The binder covered a patch of helix and strand on an N-alpha-acetyltransferase auxiliary subunit-like protein from Protostomia. There, a leucine-rich helix near the N-terminus and a strand near the C-terminus offered hydrophobic side chains and a stretch of backbone open to hydrogen bonding.

Target sequence, possibly one domain of the protein: MEDPKQNELLKSLLNKSMKVKITDGRVLIGIFLCTDRDSNIVLGSCKEYTSQSAIESGSIEPRSIGLSMIPGQHIVQLFTDESIHS

Starting design, a 125-residue nanobody: QVQLQESGGGLVQAGGSLRLSCTTSGFTSDIFDMSWFRQAPGEEREFVGAILVALGIRDYADSVKGRFTISRDNAKNTFYLQMNSLKTEDTAVYYCAANLLGIYQRRNKEAYAYWGQGTQVTVSS

Computed backbone of the complex, before any changes:
């Protein structure tokens, strides 16, 4: 049984945008769909950038990925909906 | 506003165990992530472990992995650091730190908005 407080927090994030920087430098931006008991997160409608500087340049097109499964151990930074734009 | 208070520190022999508590109060929104850091005399504050609360993702420094475990008791607004197989190099002041919803930056002490006062852990040989 999961912690009830964890469940409330999880629901508050569902179907909202997330930006995730991973250990190899890639940045994924997508819609948070779920997490599993192995600490993976799943993003939908995901865009993949090769680096943060690729996002900042504006000249490099991201790769469109339908779904992305990100292991928790590879997450270096995670920003929820409001913090993505800062 | 969020207040964090550590407790449970003390003197313990090498090979022993301690459980630290971080009690939270006064917060107006949910804690997004909670971390433990430690600082030995003359050294920089170093990362010990973290939990990304909503996602259940846990991270531990290599030096403590397998020996330390972060847990929480939602009913008491408390996070715990269970420290087993303690070594003399674990001697330090232990701090809990927290951020509210929005941002997680792995192991980055500069990213945390709220800190406790610290609790001393001393491991004797």
């Amino acid at each position: 049984m999961e912690d009830p407080k964890q469940n409330e927090l999880l629901k508050s994030l569902l179907n909202k945008s997330m930006k995730v920087k991973i250990t190899d430098g890639r940045v994924l931006i997508g819609i948070f769909l779920c997490t599993d008991r192995d600490s993976n997160i799943v993003l939908g409608s995901c865009k993949e950038y090769t680096s943060q500087s690729a996002i900042e340049s504006g000249s490099i097109e991201p790769r469109s990925i339908g779904l992305s499964m990100i292991p928790g151990q590879h997450i270096v930074q995670l920003f929820t909906d409001e913090s993505i734009h800062s | 506003q969020v207040q964090l208070q550590e407790s449970g520190g003390g003197l313990v022999q090498a090979g022993g165990s301690l459980r630290l508590s971080c009690t939270t109060s006064g917060f107006t929104s949910d804690i997004f992530d909670m971390s433990w850091f430690r600082q030995a005399p003359g050294e920089e504050r170093e990362f010990v472990g973290a939990i990304l609360v909503a996602l259940g993702i846990r991270d531990y420094a290599d030096s403590v992995k397998g020996r330390f475990t972060i847990s929480r008791d939602n009913a008491k607004n408390t996070f715990y650091l269970q420290m087993n197989s303690l070594k003399t190099e674990d001697t330090a002041v232990y701090y809990c730190a927290a951020n509210l919803l929005g941002i997680y930056q792995r192991r980055n002490k500069e990213a945390y908005a709220y800190w406790g006062q610290g609790t001393q852990v001393t491991v004797s040989s």

Numbering runs sequentially along each chain, without an antibody scheme. At the start, the binder's CDR3 ran along target residues V76 to T80, backbone to backbone, while CDR1 and CDR2 met the helix at target L9. All structures and binding changes came from a computational model, and none was measured.

## Trial 1

The mutations were F to G at position 32, A to F at 54, I to H at 57 and Y to R at 104. Binder F32 had rested on target L78 and T80, A54 on L9, I57 on S39 and G72, and Y104 on I75 and L78. Predicted binding under these mutations was severely impaired, and the starting design remained the running best. No reliable pose emerged, but removing two aromatic rings from around target L78 was a plausible cost.

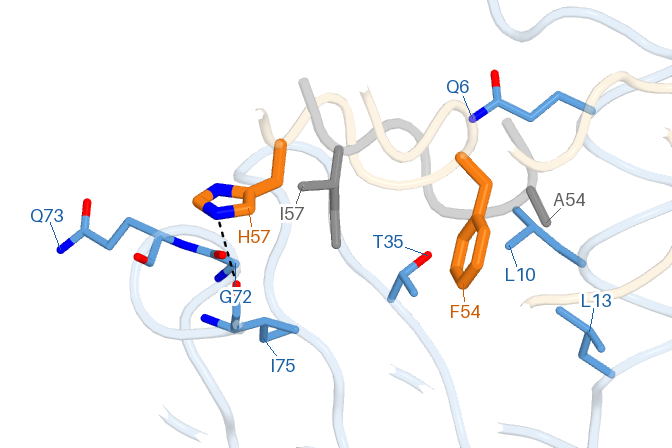
A to F at 54 and I to H at 57 near target Q6, L10, G72 and I75, with old side chains gray, new ones orange and target residues blue. In every panel, a dashed line is a polar contact in that particular model; some don't hold up in repeat predictions, and the text doesn't count them.

## Trial 2

This trial changed I to Q at position 57, I to F at 103, Y to F at 104 and R to V at 106. I57 had touched target S39 and G72, while the CDR3 residues had lined target I75, V76, L78, F79 and S83. Carrying these mutations, the binder was predicted to interact far more weakly than the running best. Its placement was uncertain, so contacts could not explain the loss.

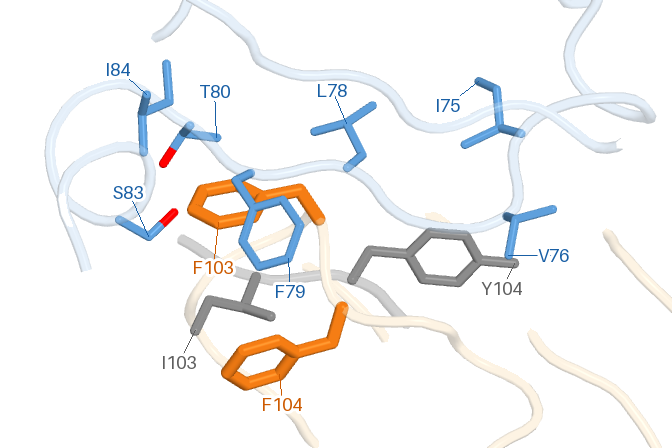
I to F at 103 and Y to F at 104, overlaid on the earlier pose beside target I75, L78, F79 and S83.

## Trial 3

Here D went to F at position 30, A to V at 54, L to V at 55 and Y to I at 104. D30 had formed a salt bridge with target K5 and, like A54, touched L9. L55 had met the target's F32, and Y104 its I75 and L78. In our computational screen, the set was predicted to weaken binding greatly. No dependable complex resulted, and the three beta-branched replacements may have fitted poorly despite being hydrophobic.

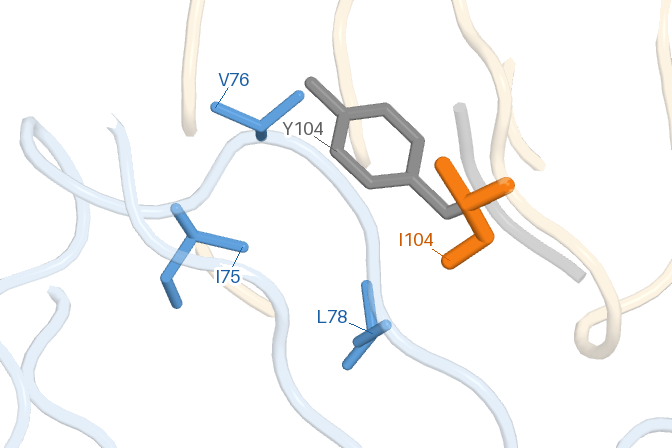
Y to I at 104, with target I75, V76 and L78.

## Trial 4

The mutations were F to W at position 32, V to T at 53, G to P at 56 and I to W at 103. Binder F32 had contacted target L78 and T80, V53 had met L9, G56 had grazed Q6 and S39, and I103 had lain against F79 and S83. Modelled binding was heavily impaired, with no settled pose. The tryptophans may have crowded the target strand, or proline may have distorted CDR2.

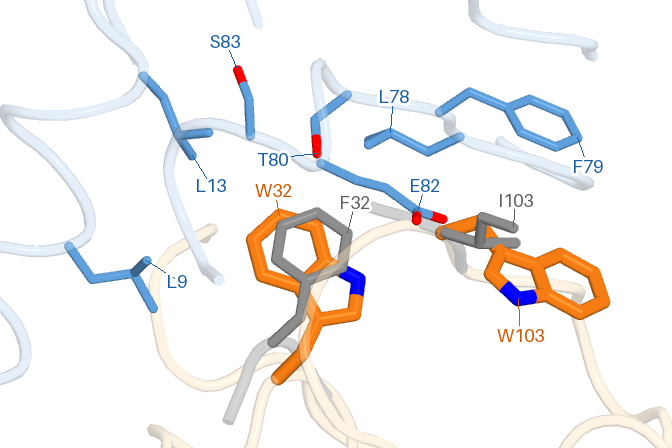
F to W at 32 and I to W at 103, with target L78, F79, T80 and S83.

## Trial 5

This trial changed A to T at position 54, L to I at 55, Y to G at 104 and R to Y at 106. On the target, A54 had touched L9 and L55 had touched F32, while Y104 and R106 had paired with the backbone of L78 and V76. The variant's computed interaction was much weaker than that of the running best. Its contacts were unresolved, though glycine would both remove a ring and loosen the pairing segment.

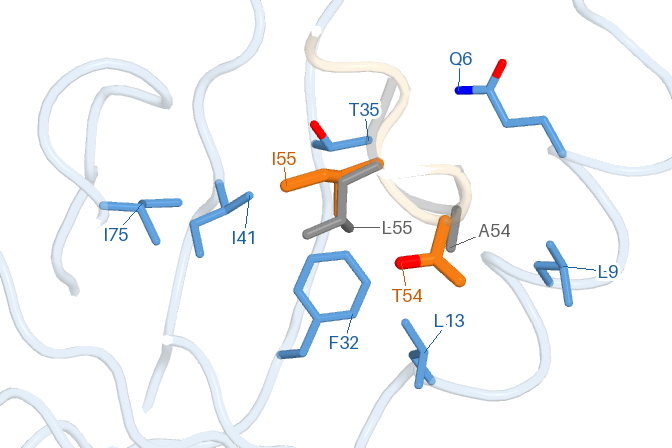
L to I at 55 and A to T at 54, overlaid on the earlier pose near target L9, L13 and F32.

## Trial 6

Here I went to V at position 31, F to I at 32, G to R at 102 and Y to R at 104. I31 had brushed target L9, binder F32 and Y104 had shared target L78, and G102 had hydrogen-bonded to target T80 and S83. The combination was predicted to weaken binding sharply. It could not be placed reliably, and long, charged arginines probably suited this largely nonpolar strand poorly.

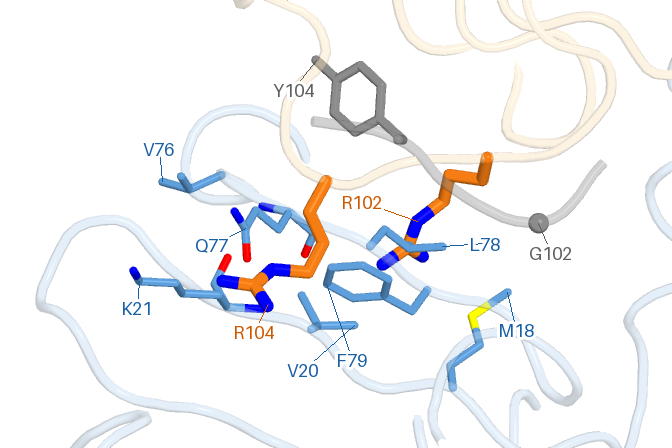
Y to R at 104 and G to R at 102, overlaid on the earlier pose along target V76 to F79.

## Trial 7

Two mutations from trial 4 returned: F to W at position 32 and V to T at 53. The phenylalanine had sat against target L78 and T80, and the valine against L9. Predicted binding was again severely impaired, without a trustworthy pose. This pair was therefore enough for a large loss, although the bigger ring and the added hydroxyl could not be separated as causes.

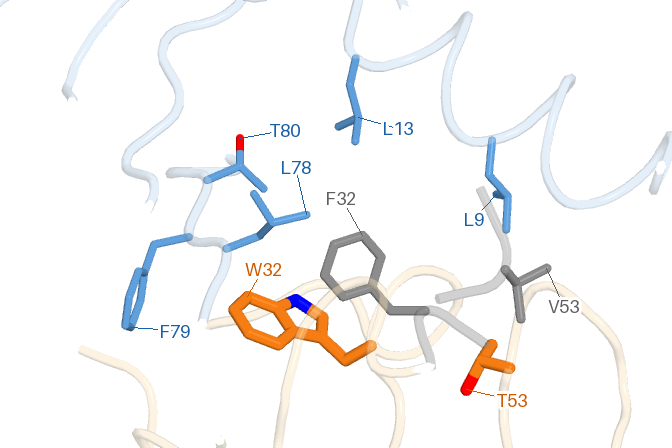
F to W at 32 and V to T at 53, with target L9, L13, L78 and T80.

## Trial 8

The mutations were F to D at position 32, L to N at 52, I to L at 57 and I to V at 103. Binder F32 had leaned on target L78, which L52 only skimmed. I57 had met target S39 and G72, and I103 target F79 and S83. Carrying these, the binder was expected to hold far more weakly than the running best. No clear pose emerged, but placing aspartate and asparagine near a leucine was a likely penalty.

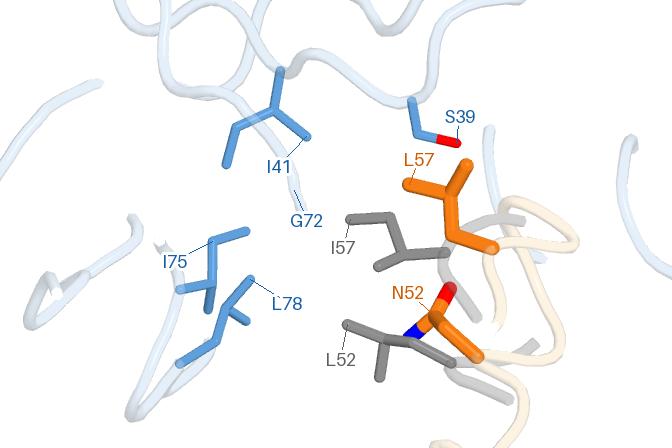
I to L at 57 and L to N at 52, overlaid on the earlier pose near target S39, G72 and L78.

## Trial 9

This trial changed F to T at position 32, A to Y at 54, I to L at 103 and Y to E at 104. A54 had touched target L9, and the others had covered the target around L78 to T80. Our screen predicted that the set would weaken binding greatly. The new contacts were uncertain, but as in trial 1, target L78 may have lost its aromatic cover.

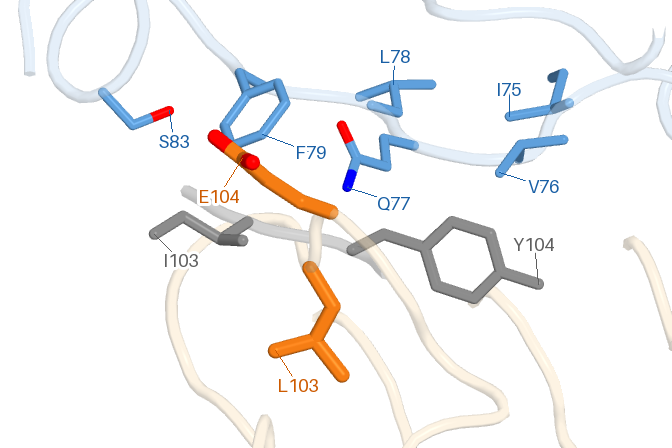
Y to E at 104 and I to L at 103, overlaid on the earlier pose beside target I75, L78 and F79.

## Trial 10

Within CDR2, A went to T at position 54 and G to N at 56. A54 had rested on target L9, and G56 had lightly touched Q6 and S39. Computed binding under this pair was strongly impaired. Although no firm pose was available, the result suggested that this turn had little spare room or depended on glycine's flexibility.

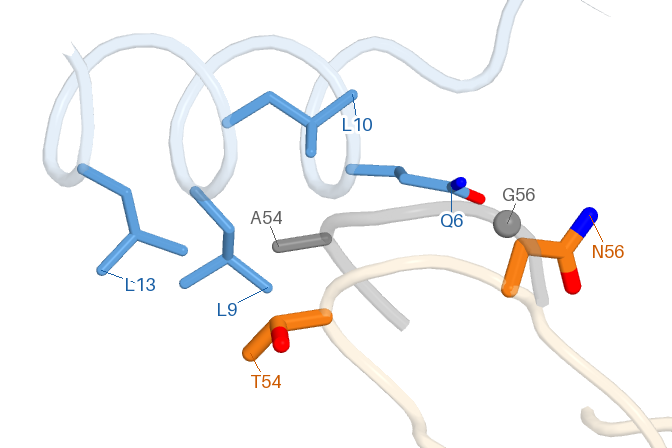
A to T at 54 and G to N at 56, with target Q6, L9, L10 and L13.

## Trial 11

The mutations were D to E at position 30, F to L at 32, G to Y at 102 and Y to L at 104. D30 had paired with target K5, G102 had bonded to target T80 and S83, and both rings had contacted target L78. The modelled interaction was far weaker than that of the running best, and its geometry was unclear. Leucines may have replaced flat rings poorly, or tyrosine may have obstructed the close approach at 102.

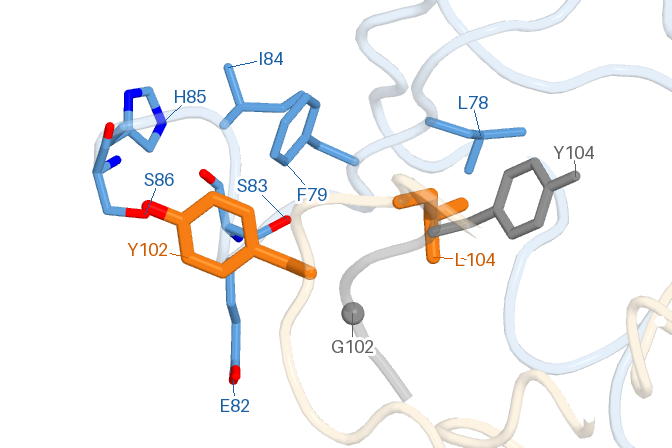
G to Y at 102 and Y to L at 104, overlaid on the earlier pose near target L78, F79 and S83.

## Trial 12

This trial changed D to W at position 30 and Q to T at 105. D30 had engaged target K5 and L9, and Q105 had hydrogen-bonded to target Q77. The pair was predicted to weaken binding greatly, leaving the starting design still the running best. With no reliable pose, tryptophan's bulk beside the helix was only one possible cause.

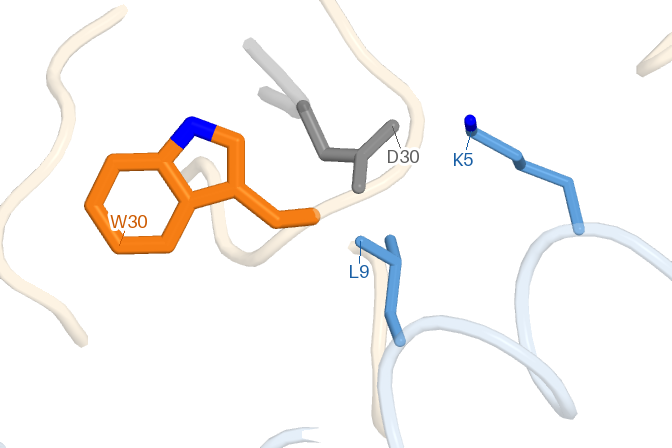
D to W at 30, overlaid on the earlier pose beside target K5 and L9.

## Trial 13

Within CDR3, L went to N at position 101 and Q to S at 105. L101 had grazed target L13, while Q105 had lain against target Q77 and hydrogen-bonded to it. Predicted binding was greatly improved, and this variant became the running best.

S105 kept a hydrogen bond to target Q77 with a shorter side chain, N101 brushed target S83, and V53 eased away from target L9. Serine may have made the bond at less cost in flexibility, and asparagine may have suited a position where leucine found little target surface to cover. Neither mutation was tested alone.

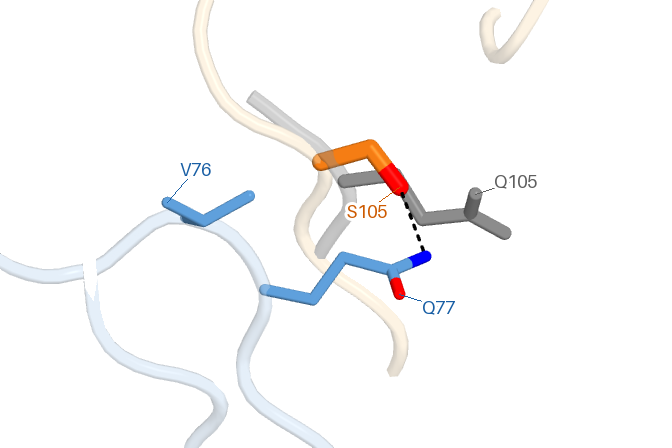
Q to S at 105, with target V76 and Q77.

## Trial 14

On the new running best, I went to G at position 103, R to Y at 107, K to L at 109 and A to V at 111. Only I103 had made steady contact, with target F79 and S83. Carrying these mutations, the binder formed a far weaker predicted interaction, and they were dropped. No pose was dependable. Losing the isoleucine was a likely cause, though the other mutations could have reshaped CDR3.

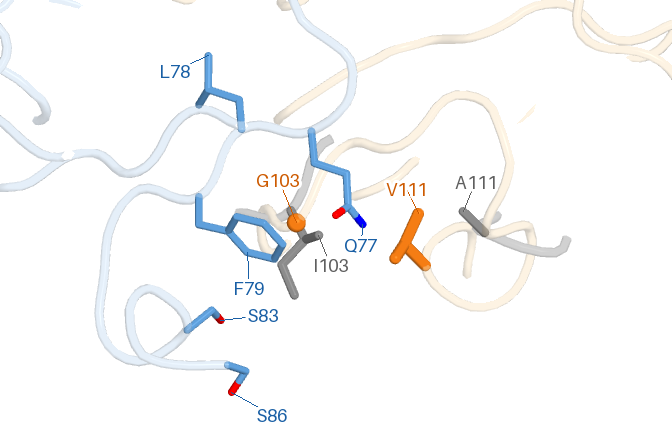
I to G at 103 and A to V at 111, with target Q77, L78, F79 and S83.

## Trial 15

The mutations were D to S at position 30, V to P at 53, R to I at 58 and L to T at 100. D30 had touched target L9 and formed the salt bridge with K5. V53 had skimmed target Q6 and L9, R58 had skimmed S39, and L100 had no lasting contact. In our screen, the set was predicted to strengthen binding, and all four were carried forward.

S30 still met target L9 but lost the salt bridge, and P53 settled against target Q6. I58 remained marginal, and T100 made no steady contact. Elsewhere, the backbone of I31 gained a hydrogen bond to target Q6, A54 reached target L10 and L55 reached target L78, while I57 lost its hold on target S39. A smaller residue at 30 and a stiffer CDR2 may together have seated the loops better on the helix.

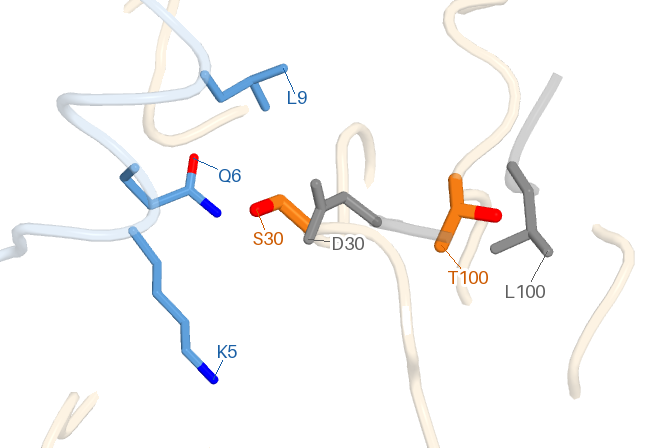
D to S at 30 and L to T at 100, with target K5, Q6 and L9.

## Trial 16

This trial changed S to D at position 30, P to V at 53, I to R at 58 and T to R at 100, the first three being reversions. S30 had touched target L9 and P53 target Q6, while I58 had grazed target S39 and T100 had no steady partner. Modelled binding was severely impaired, so the running best stood.

The salt bridge to target K5 returned, and R106 gained a hydrogen bond to the backbone of target I75. However, V53 only brushed the helix, I31 and A54 lost their backbone bonds to target Q6, and A54 left target L10. Neither new arginine held a steady contact. Close seating on the helix appeared to matter more than the salt bridge, although R100 may have added to the loss.

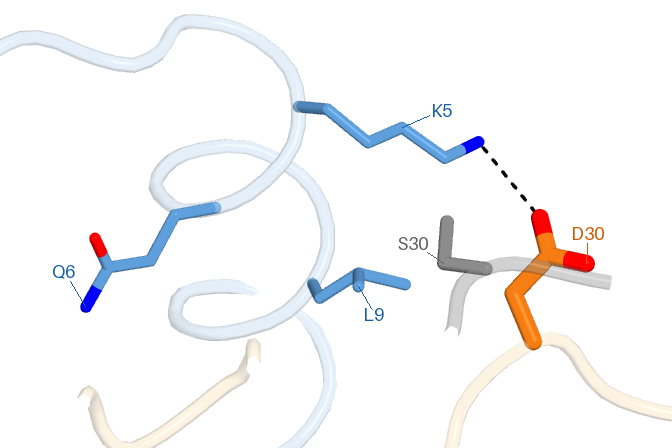
S to D at 30, with target K5, Q6 and L9.

## The resulting design

The overall best came from trial 15 and was predicted to bind far better than the start. It carried N101 and S105 from trial 13, together with S30, P53, I58 and T100.

Final sequence: QVQLQESGGGLVQAGGSLRLSCTTSGFTSSIFDMSWFRQAPGEEREFVGAILPALGIIDYADSVKGRFTISRDNAKNTFYLQMNSLKTEDTAVYYCAANTNGIYSRRNKEAYAYWGQGTQVTVSS

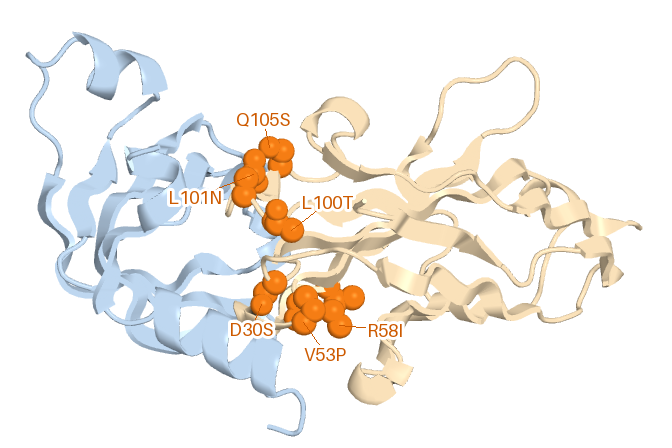
The final complex, with the target pale blue, the binder pale orange and side chains that differ from the start as orange spheres.

## What this target wanted

The predictions favored a CDR3 that paired with the target strand, through the backbones of binder G102, Y104 and R106 against target T80, L78 and V76. The best design kept glycine at 102, isoleucine at 103 against target F79, and the rings of binder F32 and Y104 around target L78. A small polar serine at 105 sufficed for target Q77.

At the helix, they favored compact residues, with S30, P53 and A54 against target Q6, L9 and L10, and backbone hydrogen bonds to Q6. Binder L55 supplied a hydrophobic link among target L13, F32 and L78, G56 bonded to target S39, and framework R72 paired with target D3.

They disfavored sets that replaced the rings at 32 or 104, enlarged 54, 56 or 102, or stripped the side chain from 103, and restoring the salt bridge to target K5 did not make up for poorer contact with the helix. Because every trial combined mutations, these preferences for individual positions remained inferences.